# Side-chain replacements in a minibinder for a DUF2703 protein

The target is a DUF2703 domain-containing protein from Chloroflexota.

Target sequence: MEVTMVLTELGKKYHDDIRKLLRESLAEAGLPDQPVEETMIRNDEEALPTKCLGSPTIRIDGFDVEYMEREPDERSAGVRYFNTMAGWKPIPEKGMLVRALQRAKERDQGK

Starting minibinder: NNEPPPLVTMPDYKLYEEFIKKAAGYSDEELEAAGEERIKGQSEKAKRAFRTMLRDFMRRRKQ

Predicted structure:
Amino acid sequence: MEVTMVLTELGKKYHDDIRKLLRESLAEAGLPDQPVEETMIRNDEEALPTKCLGSPTIRIDGFDVEYMEREPDERSAGVRYFNTMAGWKPIPEKGMLVRALQRAKERDQGK
Amino acid sequence: NNEPPPLVTMPDYKLYEEFIKKAAGYSDEELEAAGEERIKGQSEKAKRAFRTMLRDFMRRRKQ
Repeated sequence: MEVTMVLTELGKKYHDDIRKLLRESLAEAGLPDQPVEETMIRNDEEALPTKCLGSPTIRIDGFDVEYMEREPDERSAGVRYFNTMAGWKPIPEKGMLVRALQRAKERDQGK
Repeated sequence: NNEPPPLVTMPDYKLYEEFIKKAAGYSDEELEAAGEERIKGQSEKAKRAFRTMLRDFMRRRKQ
């Protein structure tokens, strides 16, 4: 399993909360020691080669945790918003992350 | 419609947030009319993001 996260300078206010949330989600999915590969970018020019959808862009085995196979072509270094139970927030829900991790974990176990 | 949700980033959210602060007390019809006027001249991406957030607001307040 590969877990990657692109974070952006514009989103730096939320970085610590996002890192904590991802670690909590990994622990809840039974993967407390899973490494996360972080990439930090500064601007929209860097968003293209890193395939950044905005901060954060979290992918598991190359699939974005929100879009999966239906990822849009847009790239941005801006703050990304997620539709949560509490409205639109610049931090995803734990449930989204845990479900994506569990799905990928099950796929690896089926091999 | 089974399309994936639009990608929403800071400029899109800020436009929506500023609008809703002023218009939260509007009826659904007033929100739709004022919202369409507010996004006039915006890109199709920005319009889709704004409309999505506004419809979600209207749906949530009816619960």

Every structure and binding effect described here is a computational prediction, and none has been measured.

1. The first candidate, L7H, has lower predicted affinity than the starting design. Binder L7 sits in the N-terminal loop, with its side chain against target L53, E74 and R80 and its backbone hydrogen-bonded to Y67. Histidine adds hydrogen bonds to E74 and the L53 backbone and reaches P72, but loses R80. The new bonds may not repay the cost of taking a polar ring out of water, and leucine stays.

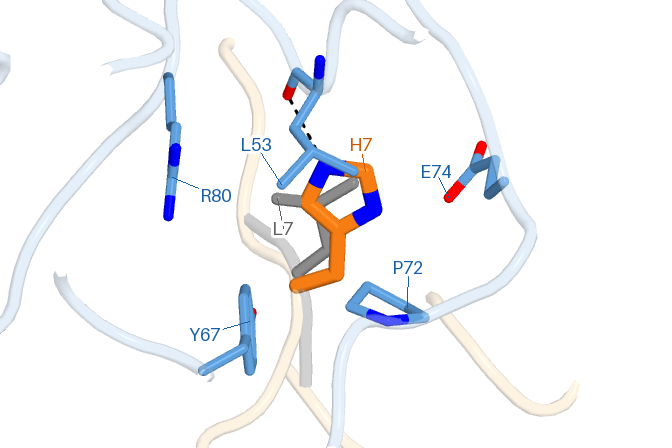
L7H beside target L53, Y67, P72, E74 and R80, with the old side chain gray, the new one orange and target residues blue. Here and below, any dashes link polar atoms that lie close in one sampled model; a bond that most other predictions lack is treated as absent in the text.

2. L7M is predicted to diminish binding sharply. Methionine is hydrophobic like leucine, but longer and more flexible, and the complex cannot be modelled reliably with it. There are no trustworthy new contacts to compare, though the result suggests that hydrophobicity alone is not enough beside target L53 and E74.

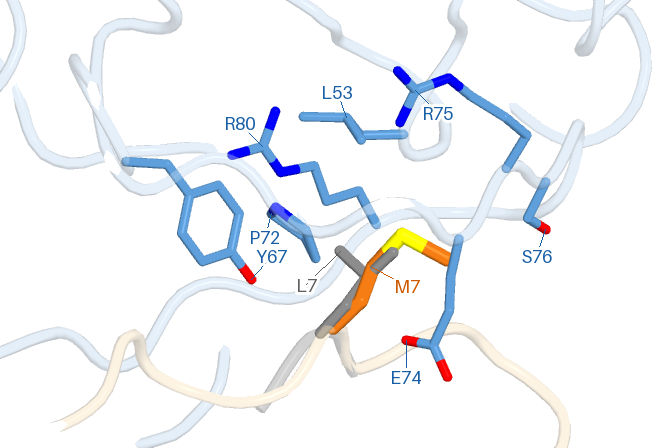
L7M with target residues including L53, Y67, E74 and R80.

3. With M10L, predicted affinity increases. Binder M10, further along the loop, forms a backbone-to-backbone hydrogen bond with target V79 and rests against that residue. Leucine keeps both interactions and also meets the ring of Y81, while binder K45 loses its salt bridge to target E74. Leucine's shape may simply suit this hydrophobic patch, and the candidate becomes the working design.

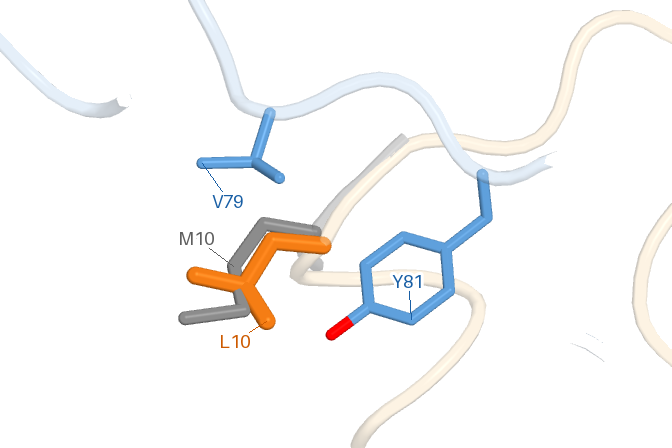
M10L next to target V79 and Y81.

4. R60N scores far below the working design. Binder R60, on the third helix, hydrogen-bonds to target N83 and to the backbone of T84 and M85. Asparagine can also donate hydrogen bonds, but it makes no lasting contact with the target, probably because it is too short to span the gap.

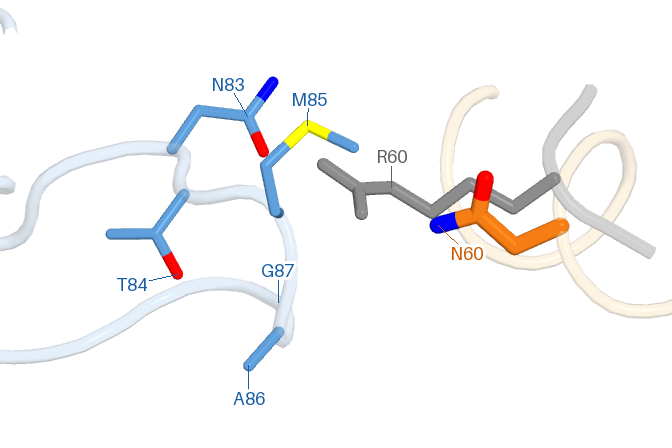
R60N at the target loop from N83 to G87.

5. Predicted affinity is also much lower for R60F. Phenylalanine only grazes target M85, and its ring cannot donate the hydrogen bonds that arginine makes. Together, the two replacements suggest that this target loop needs both reach and hydrogen-bond donors, so R60 remains.

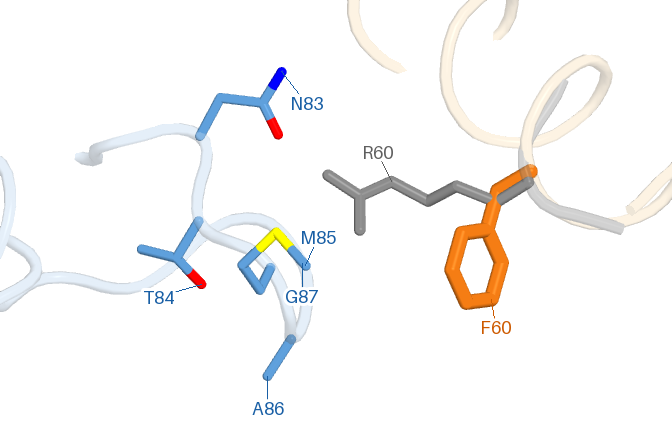
R60F with target N83, T84, M85, A86 and G87.

6. L10I brings a large decrease in predicted affinity. The model gives no dependable binding arrangement, so the fate of leucine's contacts with target V79 and Y81 is unclear. Isoleucine branches right next to the backbone, which might disturb a residue whose main chain pairs with V79.

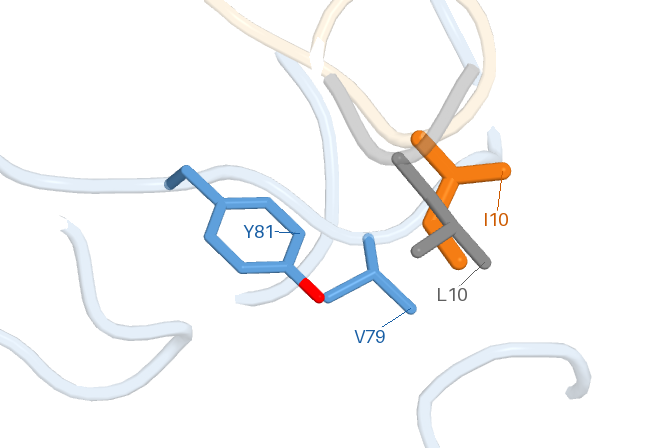
L10I beside target V79 and Y81.

7. E3G is predicted to boost binding. Binder E3, near the start of the loop, makes a backbone hydrogen bond to target R70, whereas glycine only brushes that residue. The contacts do not explain the gain, although glycine's flexibility could help the neighboring prolines settle. The working design now carries E3G/M10L.

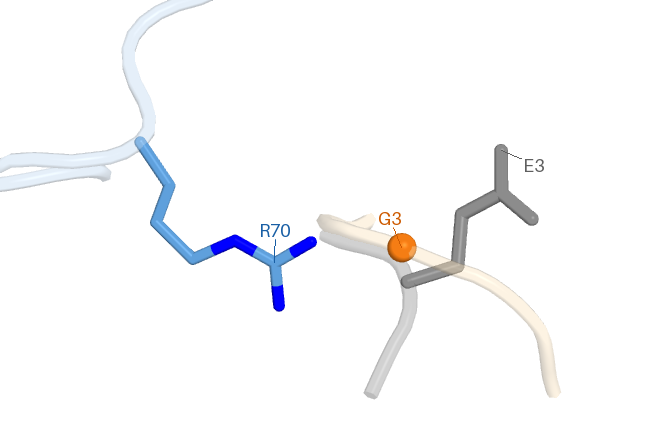
E3G near target R70.

8. For K45S, predicted affinity is far lower. Binder K45, on the third helix, lies against target E74, and the short serine hardly reaches it. Binder R48 picks up a salt bridge to E74, but that does not make up the difference. Lysine's length and positive charge plausibly suit this acidic neighbor even without a salt bridge of its own.

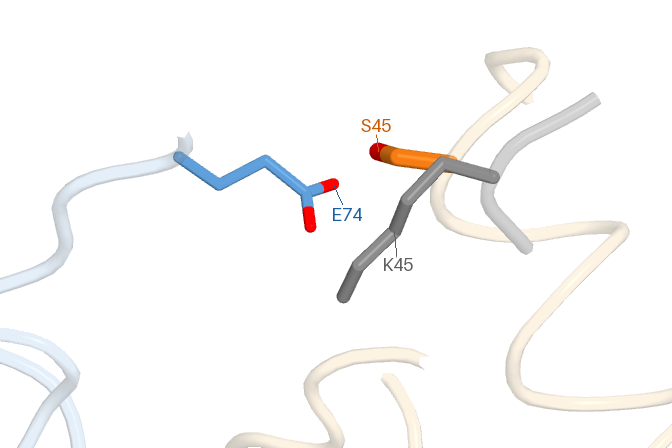
K45S opposite target E74.

9. L10Y scores below the working design. At this stage binder L10 hydrogen-bonds to the backbone of target V79 and leans on Y81, and tyrosine does the same. The contacts therefore offer no explanation, though a flat ring with a polar tip may fit less comfortably than leucine.

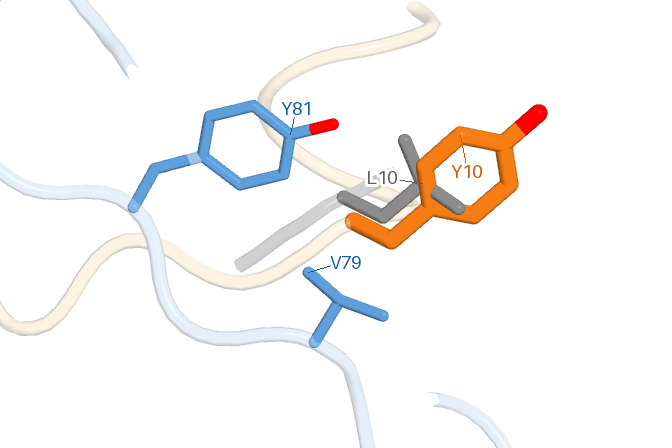
L10Y with target V79 and Y81.

10. Predicted affinity decreases steeply with L10W. Tryptophan also preserves the backbone bond to target V79 and the contact with Y81. Its larger ring gains no new partner, so the extra bulk may be a burden in a way the contacts do not reveal.

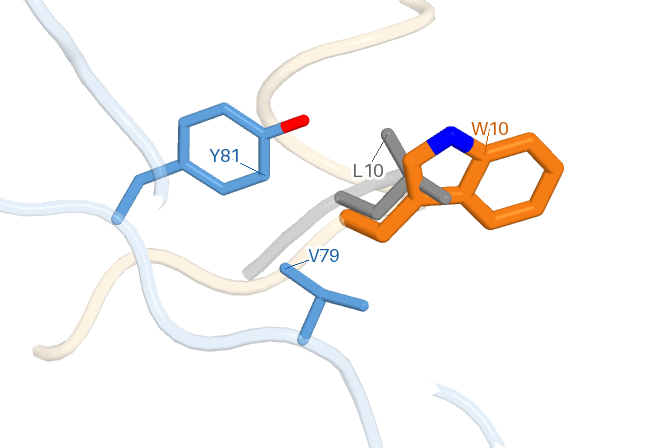
L10W alongside target V79 and Y81.

11. L7Y is predicted to diminish binding greatly, and the modelled placement of the binder becomes uncertain. Tyrosine is bulkier and more rigid than leucine, and may be hard to accommodate by target L53 and E74 while the backbone stays bonded to Y67. Without a reliable structure, that is only a guess.

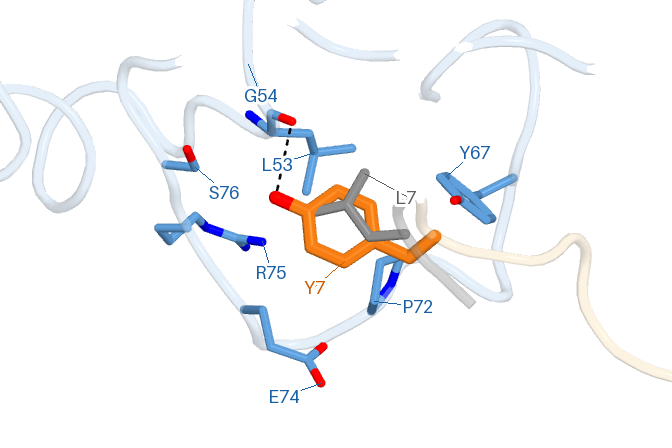
L7Y among target residues including L53, Y67, P72 and E74.

12. L10M, which restores the original residue, scores far below the working design. Methionine keeps the backbone bond and touches both target V79 and Y81, so reaching Y81 cannot by itself explain leucine's earlier advantage. One possibility is that leucine fills the space with less flexibility to give up on binding.

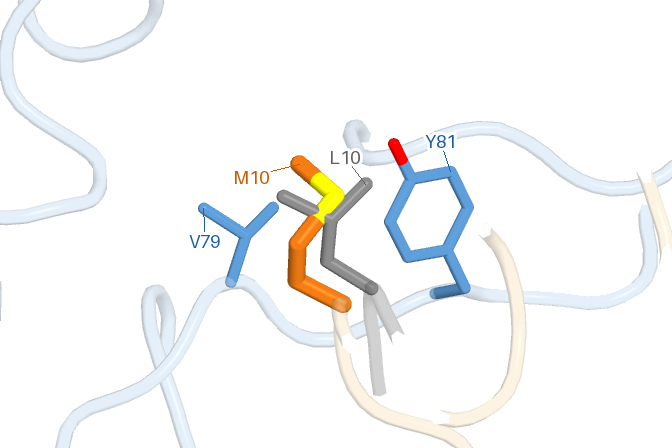
L10M against target V79 and Y81.

13. With A24S, predicted affinity is essentially unchanged. Binder position 24 lies in a loop, and neither alanine nor serine holds a contact with the target. A small change away from the interface would be expected to matter little, and the working design keeps alanine.

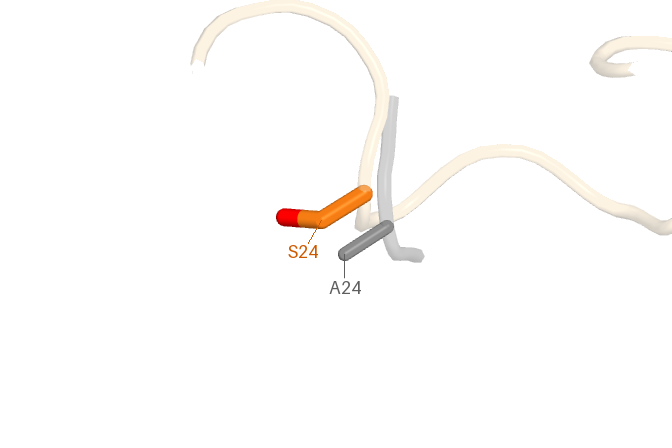
A24S, with no target residue close enough to be drawn.

14. Predicted affinity is higher with T52I. Binder position 52, on the third helix, rests against target W88 before and after the replacement. Isoleucine keeps threonine's branching but trades the hydroxyl for hydrocarbon, probably a better partner for the tryptophan ring.

Other contacts shift too, and may contribute. Binder T9 gains a hydrogen bond to target S76 and lies against S76 and G78, while binder L7 leaves target R80 and binder Y13 leaves target Y81 and W88. The working design becomes E3G/M10L/T52I.

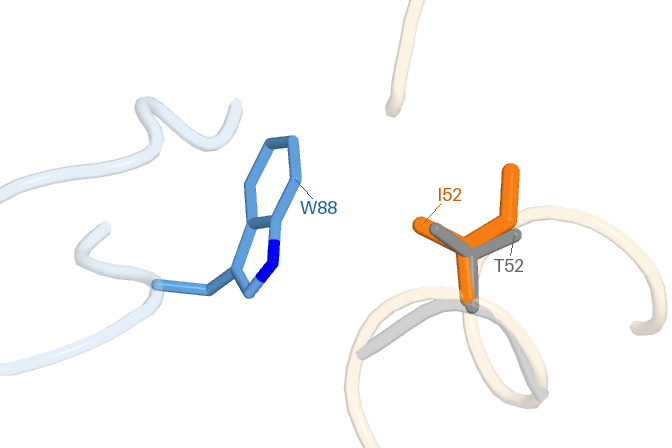
T52I beside target W88, with the old binder laid onto the new pose.

15. V8F causes a large drop in predicted affinity. Binder V8 pairs its backbone with target Y81 and nestles against Y81 and W88. Phenylalanine keeps the backbone bond and the W88 contact, but loses the packing against Y81. Binder P4 and P5 also lose interactions with target Y67, and binder T9 leaves target G78, suggesting that the larger ring displaces the loop.

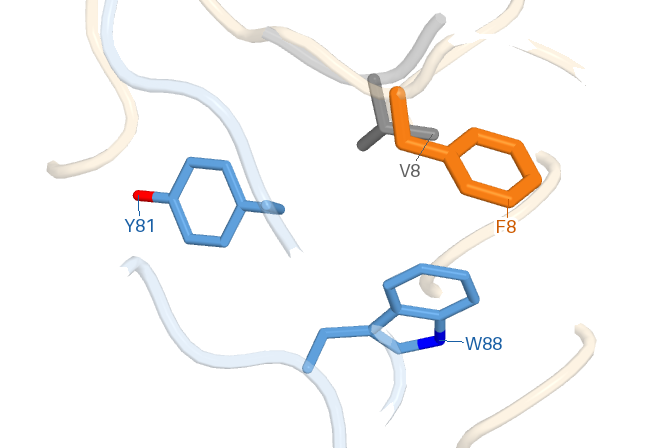
V8F with target Y81 and W88.

16. L7F scores far below the working design. Phenylalanine retains leucine's contacts with target L53, E74 and Y67, and extends to P72, R75 and S76. Elsewhere, binder Y13 returns to target Y81 and W88, and binder D56 hydrogen-bonds to target N83. However, binder P4 loses its packing against target Y67, and the hydrogen bonds from binder P5 to Y67 and from binder T9 to S76 disappear. The ring seems to gain its contacts at the expense of the surrounding loop, and leucine is kept.

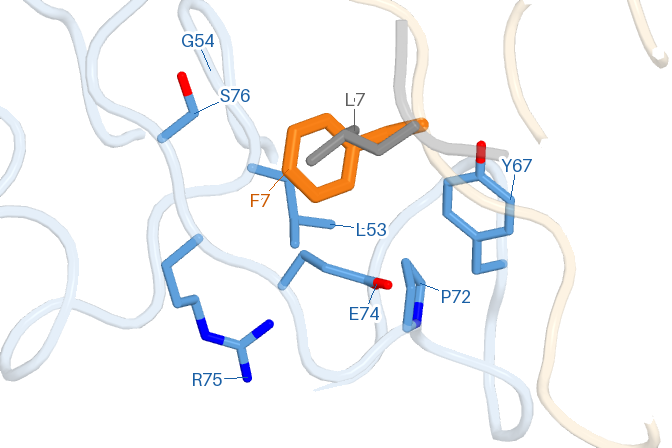
L7F among target residues including L53, Y67, P72, E74, R75 and S76.

The best design overall is E3G/M10L/T52I, with much higher predicted affinity than the starting minibinder and a confidently modelled interface.

Final sequence: NNGPPPLVTLPDYKLYEEFIKKAAGYSDEELEAAGEERIKGQSEKAKRAFRIMLRDFMRRRKQ

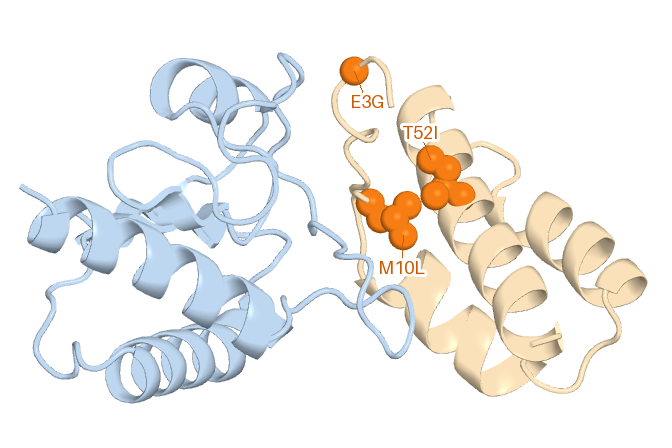
The final complex, with the target pale blue, the binder pale orange and the side chains that differ from the start as orange spheres.

For this target, the predictions favor an extended binder loop held by its backbone. Binder P5, P6 and L7 hydrogen-bond to target Y67, while binder V8 and L10 pair with target Y81 and V79. Binder P4 lies against target Y67, R70 and P72, and binder T9 hydrogen-bonds to target S76. Among the side chains tried in this loop, the preferred ones are glycine at 3, leucine at 7, valine at 8 and leucine at 10.

On the third helix, the models favor hydrophobic isoleucine at 52, which joins binder M53 and D56 around target W88. They also favor long, positively charged side chains: lysine at 45, and arginine at 60 to hydrogen-bond with target N83 to M85. In the final model, it is binder R48 that forms the salt bridge to target E74.

The predictions argue against aromatic rings at 7, 8 and 10, methionine at 7 or 10, isoleucine at 10, serine at 45, and asparagine or phenylalanine at 60. Even similar hydrophobic residues are not interchangeable in the loop, and extra contacts do not guarantee higher predicted affinity.